A tryptophan on one of the target's helices is the landmark of this site, with three side chains of the starting binder gathered against it. The target was a lumazine-binding protein from Alphaproteobacteria, and the binder an 84-residue minibinder. All structures and binding outcomes here were computed, and none was measured in an assay.

Target sequence: MKPLLMAALMLGFSLPATASDGPAHVVTKLFDGMRAGDGDAIRALVVPGAKLDRLKKDGTLHQGTFEKWAGWVDTLKPGQADEQVFGVRVLQASDDLATVWAPFQVLFDGELVGCGVNQITLAREATGWRILYGIDQPTSEDCLTFRERIEAGQTNIR

Starting binder: MFIITVEEFKNQAIQNFGYSEEEADEILEKAKDAEVEFEENGQKFKAIFKAEEGKIYLENVDEPWNFYILESIIVREFVKYVKK

Backbone model:
């Protein structure tokens, strides 16, 4: 009985270990980390020193880093902040370079507080895809209207 | 220091709090030049509305907070201020 159980466990544990997450799934994991209040999950998905910028509708550029954002995420209770992405698109330029276009809405304490588009650049390293740069811009639209337009196939920020 | 404009405040109030433009203008008029203190996640904030500049200044902010969340908190706290 013990040898058969050990053999079954060995076969059961030889699951595929070689497939890395694709660019879109890395972005999903990033926002899972935010939702969990787990800045270390975010740090694991980004290139050290990766920039995270915000481009306001008035043209003002706020420059930051994923590290500062992860530090802020560490202060959150699980579920307190929730960035939900929808209509995600991937443009993979080469084996090593991809852009993820990720429209989003953000909830804070369960209340919708904003929406816009993320543009996220990823590079493929030996261990898999990692985020190299991120920038987002808010929409001027009501977030329900924005989401409906994106889900109907439109791509522009208004 | 974190800064939002009156226009950003109004946009947030209208789009995500459901206020009319007139209601948002009324909130800003009632809070004209106010200094509003509050606490979120153990961090203390002081928001200063400088009406002549059309700007709300938030002191002692570790940047970057999530921009959308921080704007929402500011609107929430100014609404609370004008209703007391």
């Amino acid at each position: 009985m013990k040898p058969l159980l050990m053999a079954a466990l060995m076969l059961g544990f030889s699951l595929p270990a070689t497939a890395s997450d694709g660019p879109a799934h890395v972005v999903t994991k990033l926002f899972d980390g935010m939702r969990a209040g787990d800045g270390d999950a975010i740090r694991a998905l980004v290139v050290p020193g990766a920039k995270l910028d915000r481009l306001k509708k008035d043209g003002t550029l706020h420059q930051g880093t994923f590290e500062k954002w992860a530090g802020w995420v560490d202060t959150l209770k699980p579920g307190q902040a929730d960035e939900q992405v929808f209509g995600v698109r991937v443009l993979q330029a080469s084996d090593d370079l991809a852009t993820v276009w990720a429209p989003f809405q953000v909830l804070f304490d369960g209340e919708l507080v904003g929406c816009g588009v993320n543009q996220i650049t990823l590079a493929r390293e030996a261990t898999g895809w990692r985020i190299l740069y991120g920038i987002d811009q808010p929409t001027s639209e009501d977030c329900l209207t924005f989401r409906e337009r994106i889900e109907a196939g439109q791509t522009n920020i208004r | 220091m974190f800064i939002i404009t009156v226009e950003e405040f109004k946009n947030q109030a209208i789009q995500n709090f459901g206020y009319s433009e007139e209601e948002a203008d009324e909130i800003l008029e009632k809070a004209k030049d106010a200094e509003v203190e509050f606490e979120e996640n153990g961090q203390k904030f002081k928001a200063i509305f400088k009406a002549e500049e059309g700007k709300i200044y938030l002191e002692n902010v570790d940047e970057p907070w999530n921009f959308y969340i921080l704007e929402s908190i500011i609107v929430r706290e100014f609404v609370k201020y004008v209703k007391k």

Each variant was built on the incumbent, the best design up to that point, and compared with it.

## Variant 1: F67S

For the F67S variant, predicted affinity declined. Phe67, in the binder's third helix, had rested against target Arg54. The serine variant could not be placed reliably, but losing a broad face against the arginine was a plausible cost.

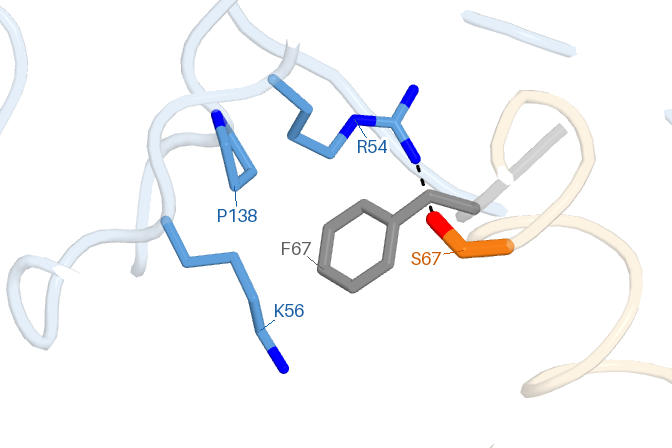
F67S near target Arg54, Lys56 and Pro138, with the old side chain gray, the new one orange and target residues blue. Only one of the repeated predictions is pictured each time, with dashes for its possible hydrogen bonds; the text counts only contacts that most of the models share.

## Variant 2: N16L

On this prediction, N16L made binding weaker. Asn16, in the binder's first helix, had touched target Val113 and hydrogen-bonded to its backbone. Leucine's side chain cannot make that bond, a possible explanation, although the new arrangement was uncertain.

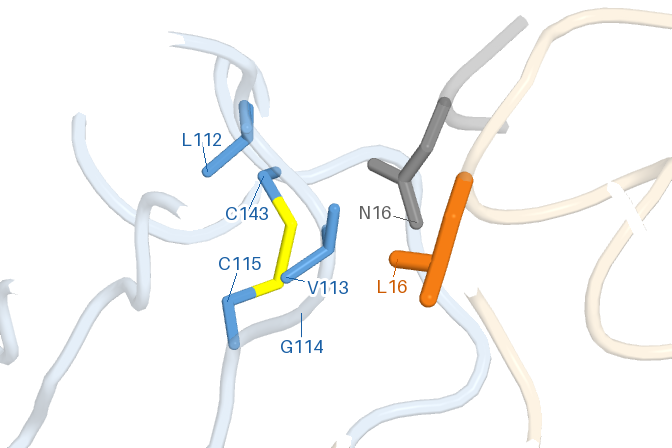
N16L beside target Leu112, Val113 and Gly114.

## Variant 3: Q12I

The affinity call for Q12I was no real departure from the incumbent in the model. Gln12, also in the binder's first helix, had bonded to the backbone of target Val113, whereas isoleucine found no lasting partner. That hydrogen bond appeared dispensable, but the change was not kept.

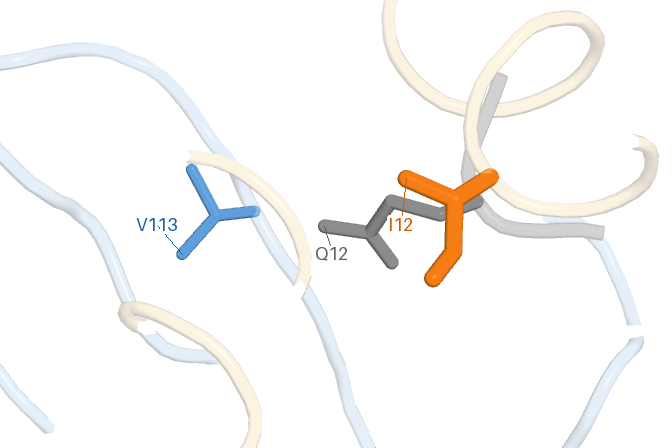
Q12I beside target Val113.

## Variant 4: E8D+F67E

For E8D+F67E, the computed verdict was neutral, and the incumbent stayed. Binder Glu8 had formed a salt bridge with target Lys56, while the shorter aspartate only grazed target Lys57. Binder Glu67 still lay against target Arg54 and added a salt bridge to it. Elsewhere, binder Glu40, Glu63 and Pro64 gained contacts with target Gln80, Lys68 and Trp72, respectively. Gains and losses may have cancelled.

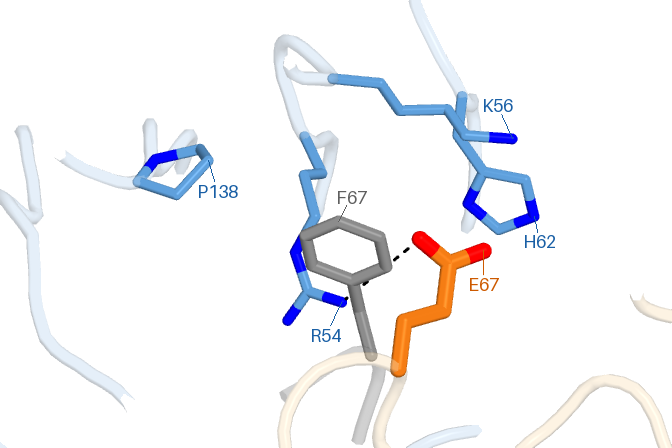
F67E among target Arg54, Lys56, His62 and Pro138.

## Variant 5: E8W+I69V

Once E8W+I69V was in the sequence, predicted affinity was lower. Tryptophan removed the charge that had paired with target Lys56, and valine shortened binder Ile69, which had nestled against target Trp72, Val106 and Phe108. No dependable structure emerged, and this variant alone could not apportion blame.

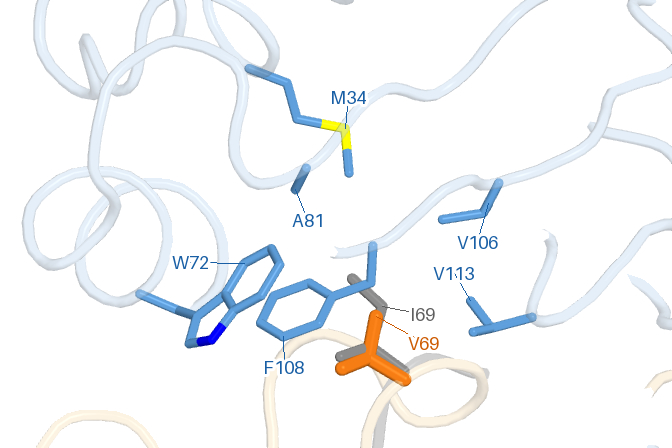
I69V facing target Trp72, Val106 and Phe108.

## Variant 6: Q12M+R76Y

With Q12M+R76Y installed, the design was modelled as a far inferior binder. Methionine gave up the amide that had bonded to target Val113, while Arg76, in the binder's third helix, had had no regular partner. The new geometry was unresolved, and the old contacts did not explain so large a drop.

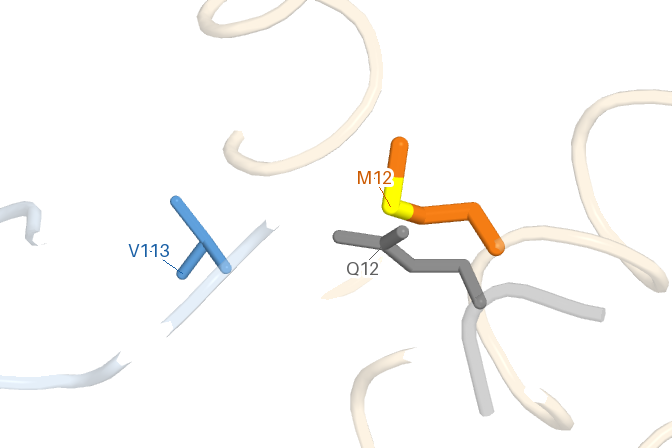
Q12M next to target Val113.

## Variant 7: I73M

For I73M, predicted affinity held steady. Ile73, in the binder's third helix, had leaned on target Phe108, and methionine did likewise. Either hydrophobic side chain seemed adequate to cover the ring, and isoleucine stayed.

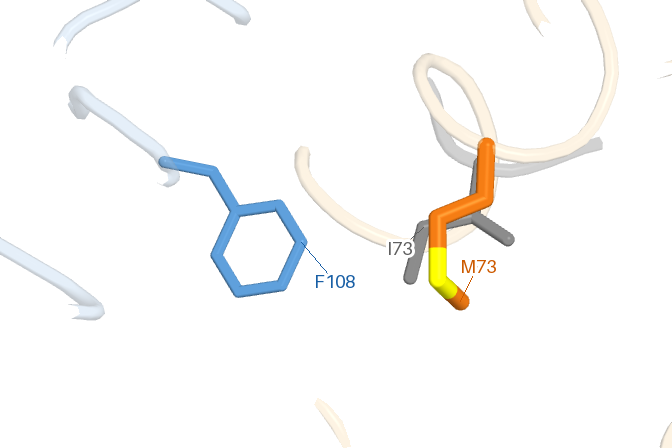
I73M against target Phe108.

## Variant 8: I69V

By this calculation, I69V alone made binding about the same, and it was not adopted. Valine kept target Trp72 and Phe108 but no longer reached Val106. This tolerance suggested that the E8W+I69V loss came from E8W, alone or in combination.

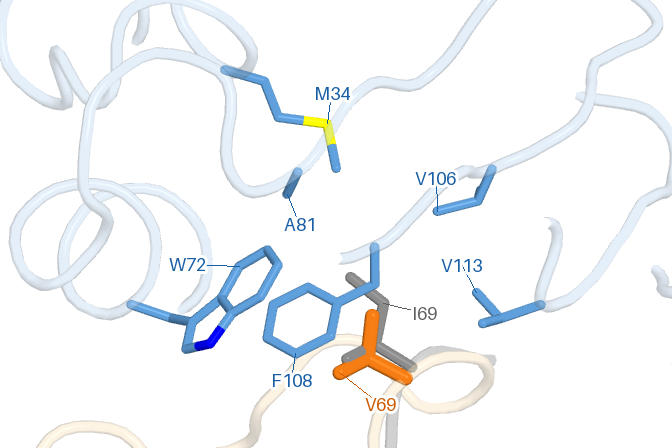
I69V with target Met34, Trp72, Val106 and Phe108.

## Variant 9: N66L

The prediction for N66L was a decline from the incumbent. Binder Asn66, in the loop before the third helix, had sat against target Trp72. Leucine might seem a natural partner for an indole, but it yielded no trustworthy placement. Perhaps asparagine helped shape the loop; the contacts did not settle it.

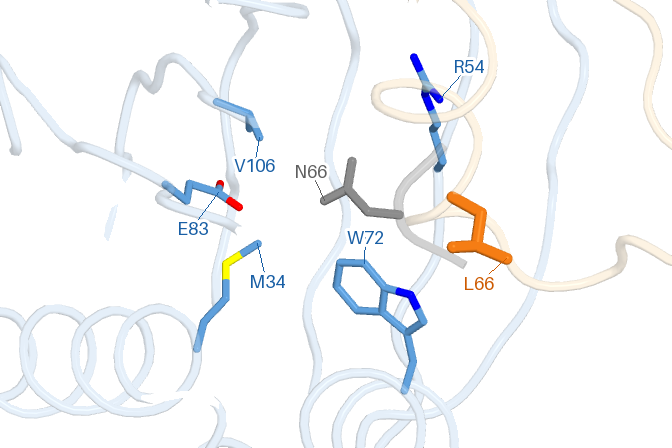
N66L near target Arg54, Trp72 and Glu83.

## Variant 10: Q12F

Q12F came out as a computed loss, with no well-defined complex. Phenylalanine could not keep the hydrogen bond to target Val113, but isoleucine had shed it harmlessly, so the ring's bulk or shape was the likelier problem.

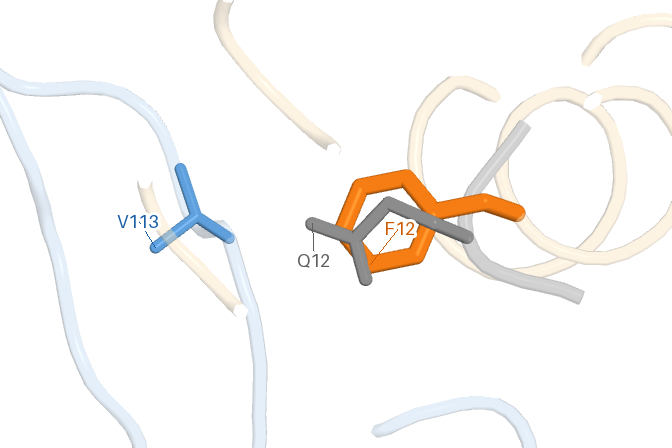
Q12F alongside target Val113.

## Variant 11: F17K

Once F17K was in place, expected affinity was higher. Phe17, in the binder's first helix, had made no consistent contact, whereas lysine formed a salt bridge with target Glu111. The new charge pair probably drove the gain, even though binder Pro64 lost touch with target Lys68. This variant became the incumbent.

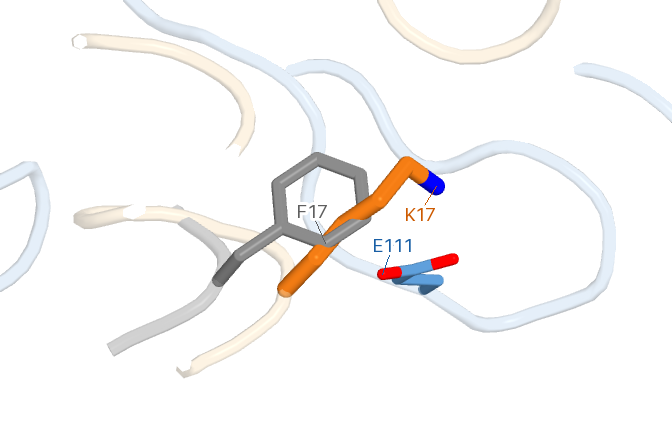
F17K opposite target Glu111.

## Variant 12: Q12K

With Q12K installed, the model gave an equivalent binder. Lysine preserved glutamine's hydrogen bond to the backbone of target Val113, and binder Pro64 regained target Lys68. Swapping one donor for another apparently added little, so Gln12 remained.

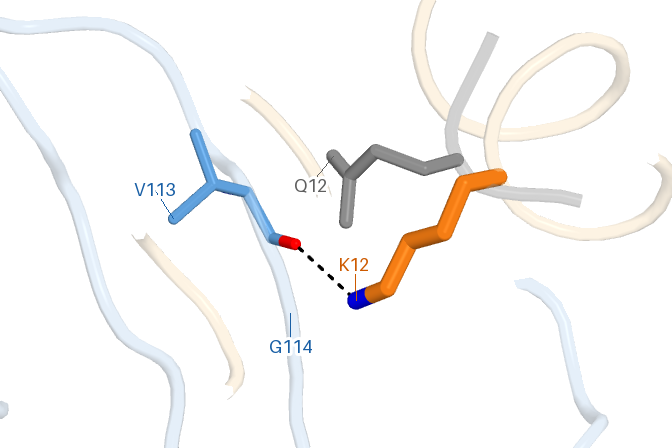
Q12K beside target Val113 and Gly114.

## Variant 13: Q15L+P64G

For Q15L+P64G, predicted affinity improved greatly. In the binder's first helix, Gln15 had hydrogen-bonded to the backbone of target Ser140, while leucine lay against target Asp142. Binder Pro64 had lacked a stable contact in the incumbent, and glycine merely brushed target Lys68, Trp69 and Trp72.

Leucine may have fitted the target's loop better, or glycine may have let the binder's loop relax beside the tryptophan. Neither was tested alone, and both were carried forward.

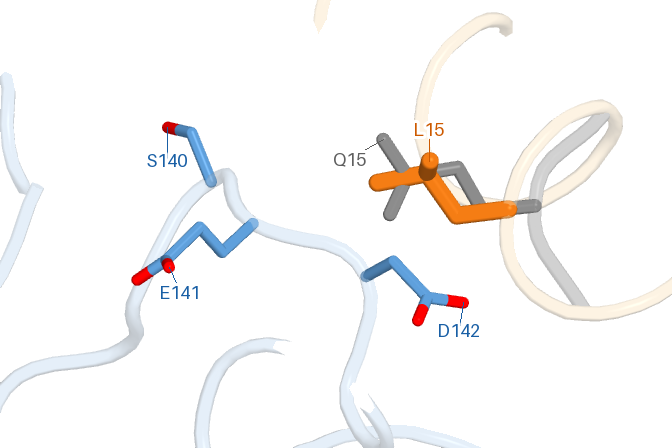
Q15L by target Ser140, Glu141 and Asp142.

## Variant 14: Y68D

On this prediction, Y68D made binding stronger. Tyr68, in the binder's third helix, had contacted target Phe104, Val113, Gly114 and Pro138 and hydrogen-bonded to Asp136. Aspartate retained target Val113 and Gly114 and formed a salt bridge with Arg54. Pairing with the arginine seemingly outweighed the ring's wider packing, and the change joined the incumbent.

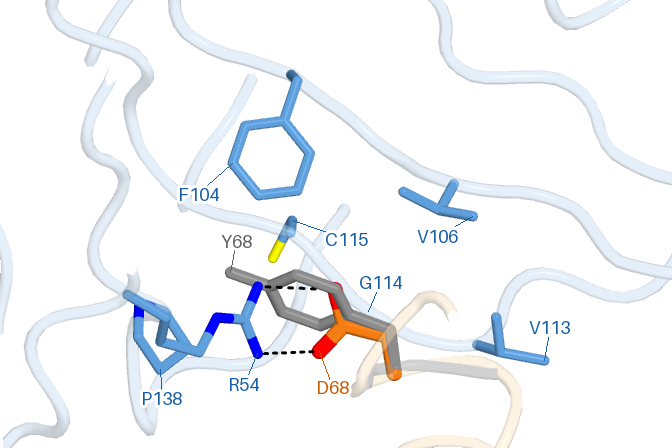
Y68D among target Arg54, Phe104, Val113, Gly114 and Pro138.

## Variant 15: L15Y+K17L

The modelled call on L15Y+K17L was a step down from the incumbent. Binder Tyr15 met target Asp142 as leucine had, and binder Leu17 still touched target Glu111 but could not pair with its charge. The missing salt bridge was the natural suspect, though tyrosine may have contributed.

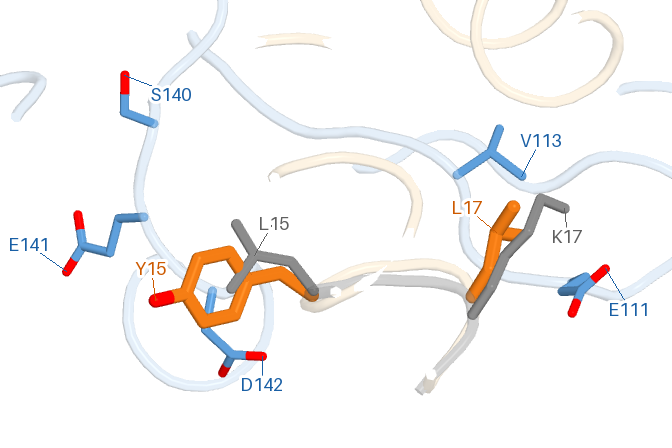
L15Y+K17L near target Glu111, Ser140 and Asp142.

## Variant 16: Q12E+W65F

For Q12E+W65F, the predicted verdict was a loss. Binder Glu12 lost the hydrogen bond and only skimmed target Val113, while Phe65 in the binder's loop stayed against target Trp72. A carboxylate near a backbone carbonyl could have hurt, as could the smaller ring, and the two were not separated.

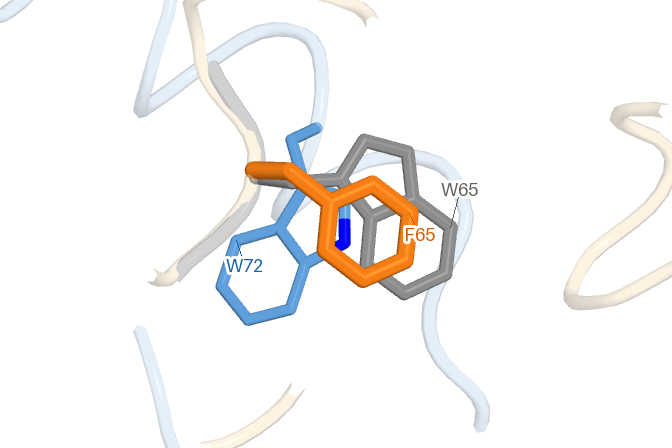
W65F against target Trp72.

## What the target wants

The best design carried Q15L+F17K+P64G+Y68D. It was predicted to bind far better than the start, with a confidently modelled interface.

Final binder: MFIITVEEFKNQAILNKGYSEEEADEILEKAKDAEVEFEENGQKFKAIFKAEEGKIYLENVDEGWNFDILESIIVREFVKYVKK

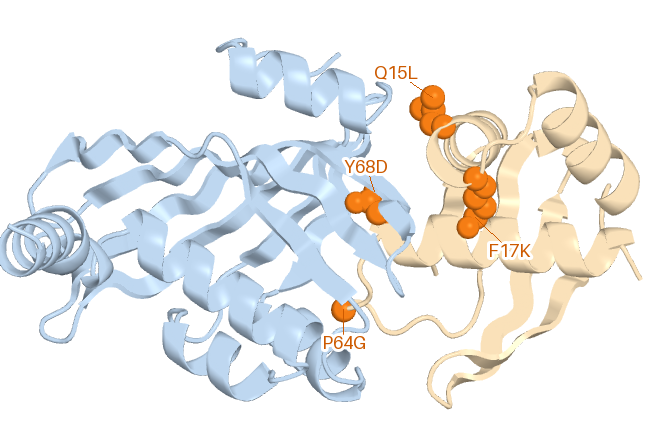
The whole final complex, with the target pale blue, the binder pale orange and side chains that differ from the start as orange spheres.

The predictions favored a packed center, with binder Trp65, Asn66 and Ile69 around target Trp72, and binder Ile69 and Ile73 on target Phe108. Valine at binder position 69 and methionine at 73 were each tolerated.

Around that center they favored complementary charges: binder Lys17 for target Glu111, binder Asp68 for target Arg54, and binder Glu8 and Glu63 facing target Lys56 and Lys68. Binder position 67 suited a side chain able to lie along the arginine, either phenylalanine or, alongside E8D, glutamate. Leu15 and Gly64 were favored as a pair, and position 12 accepted glutamine, lysine or isoleucine.

The binder changes to avoid, on these predictions, were leucine in place of Asn16 or Asn66, serine at 67 and phenylalanine at 12. The pairs E8W+I69V, L15Y+K17L, Q12E+W65F and especially Q12M+R76Y were also disfavored.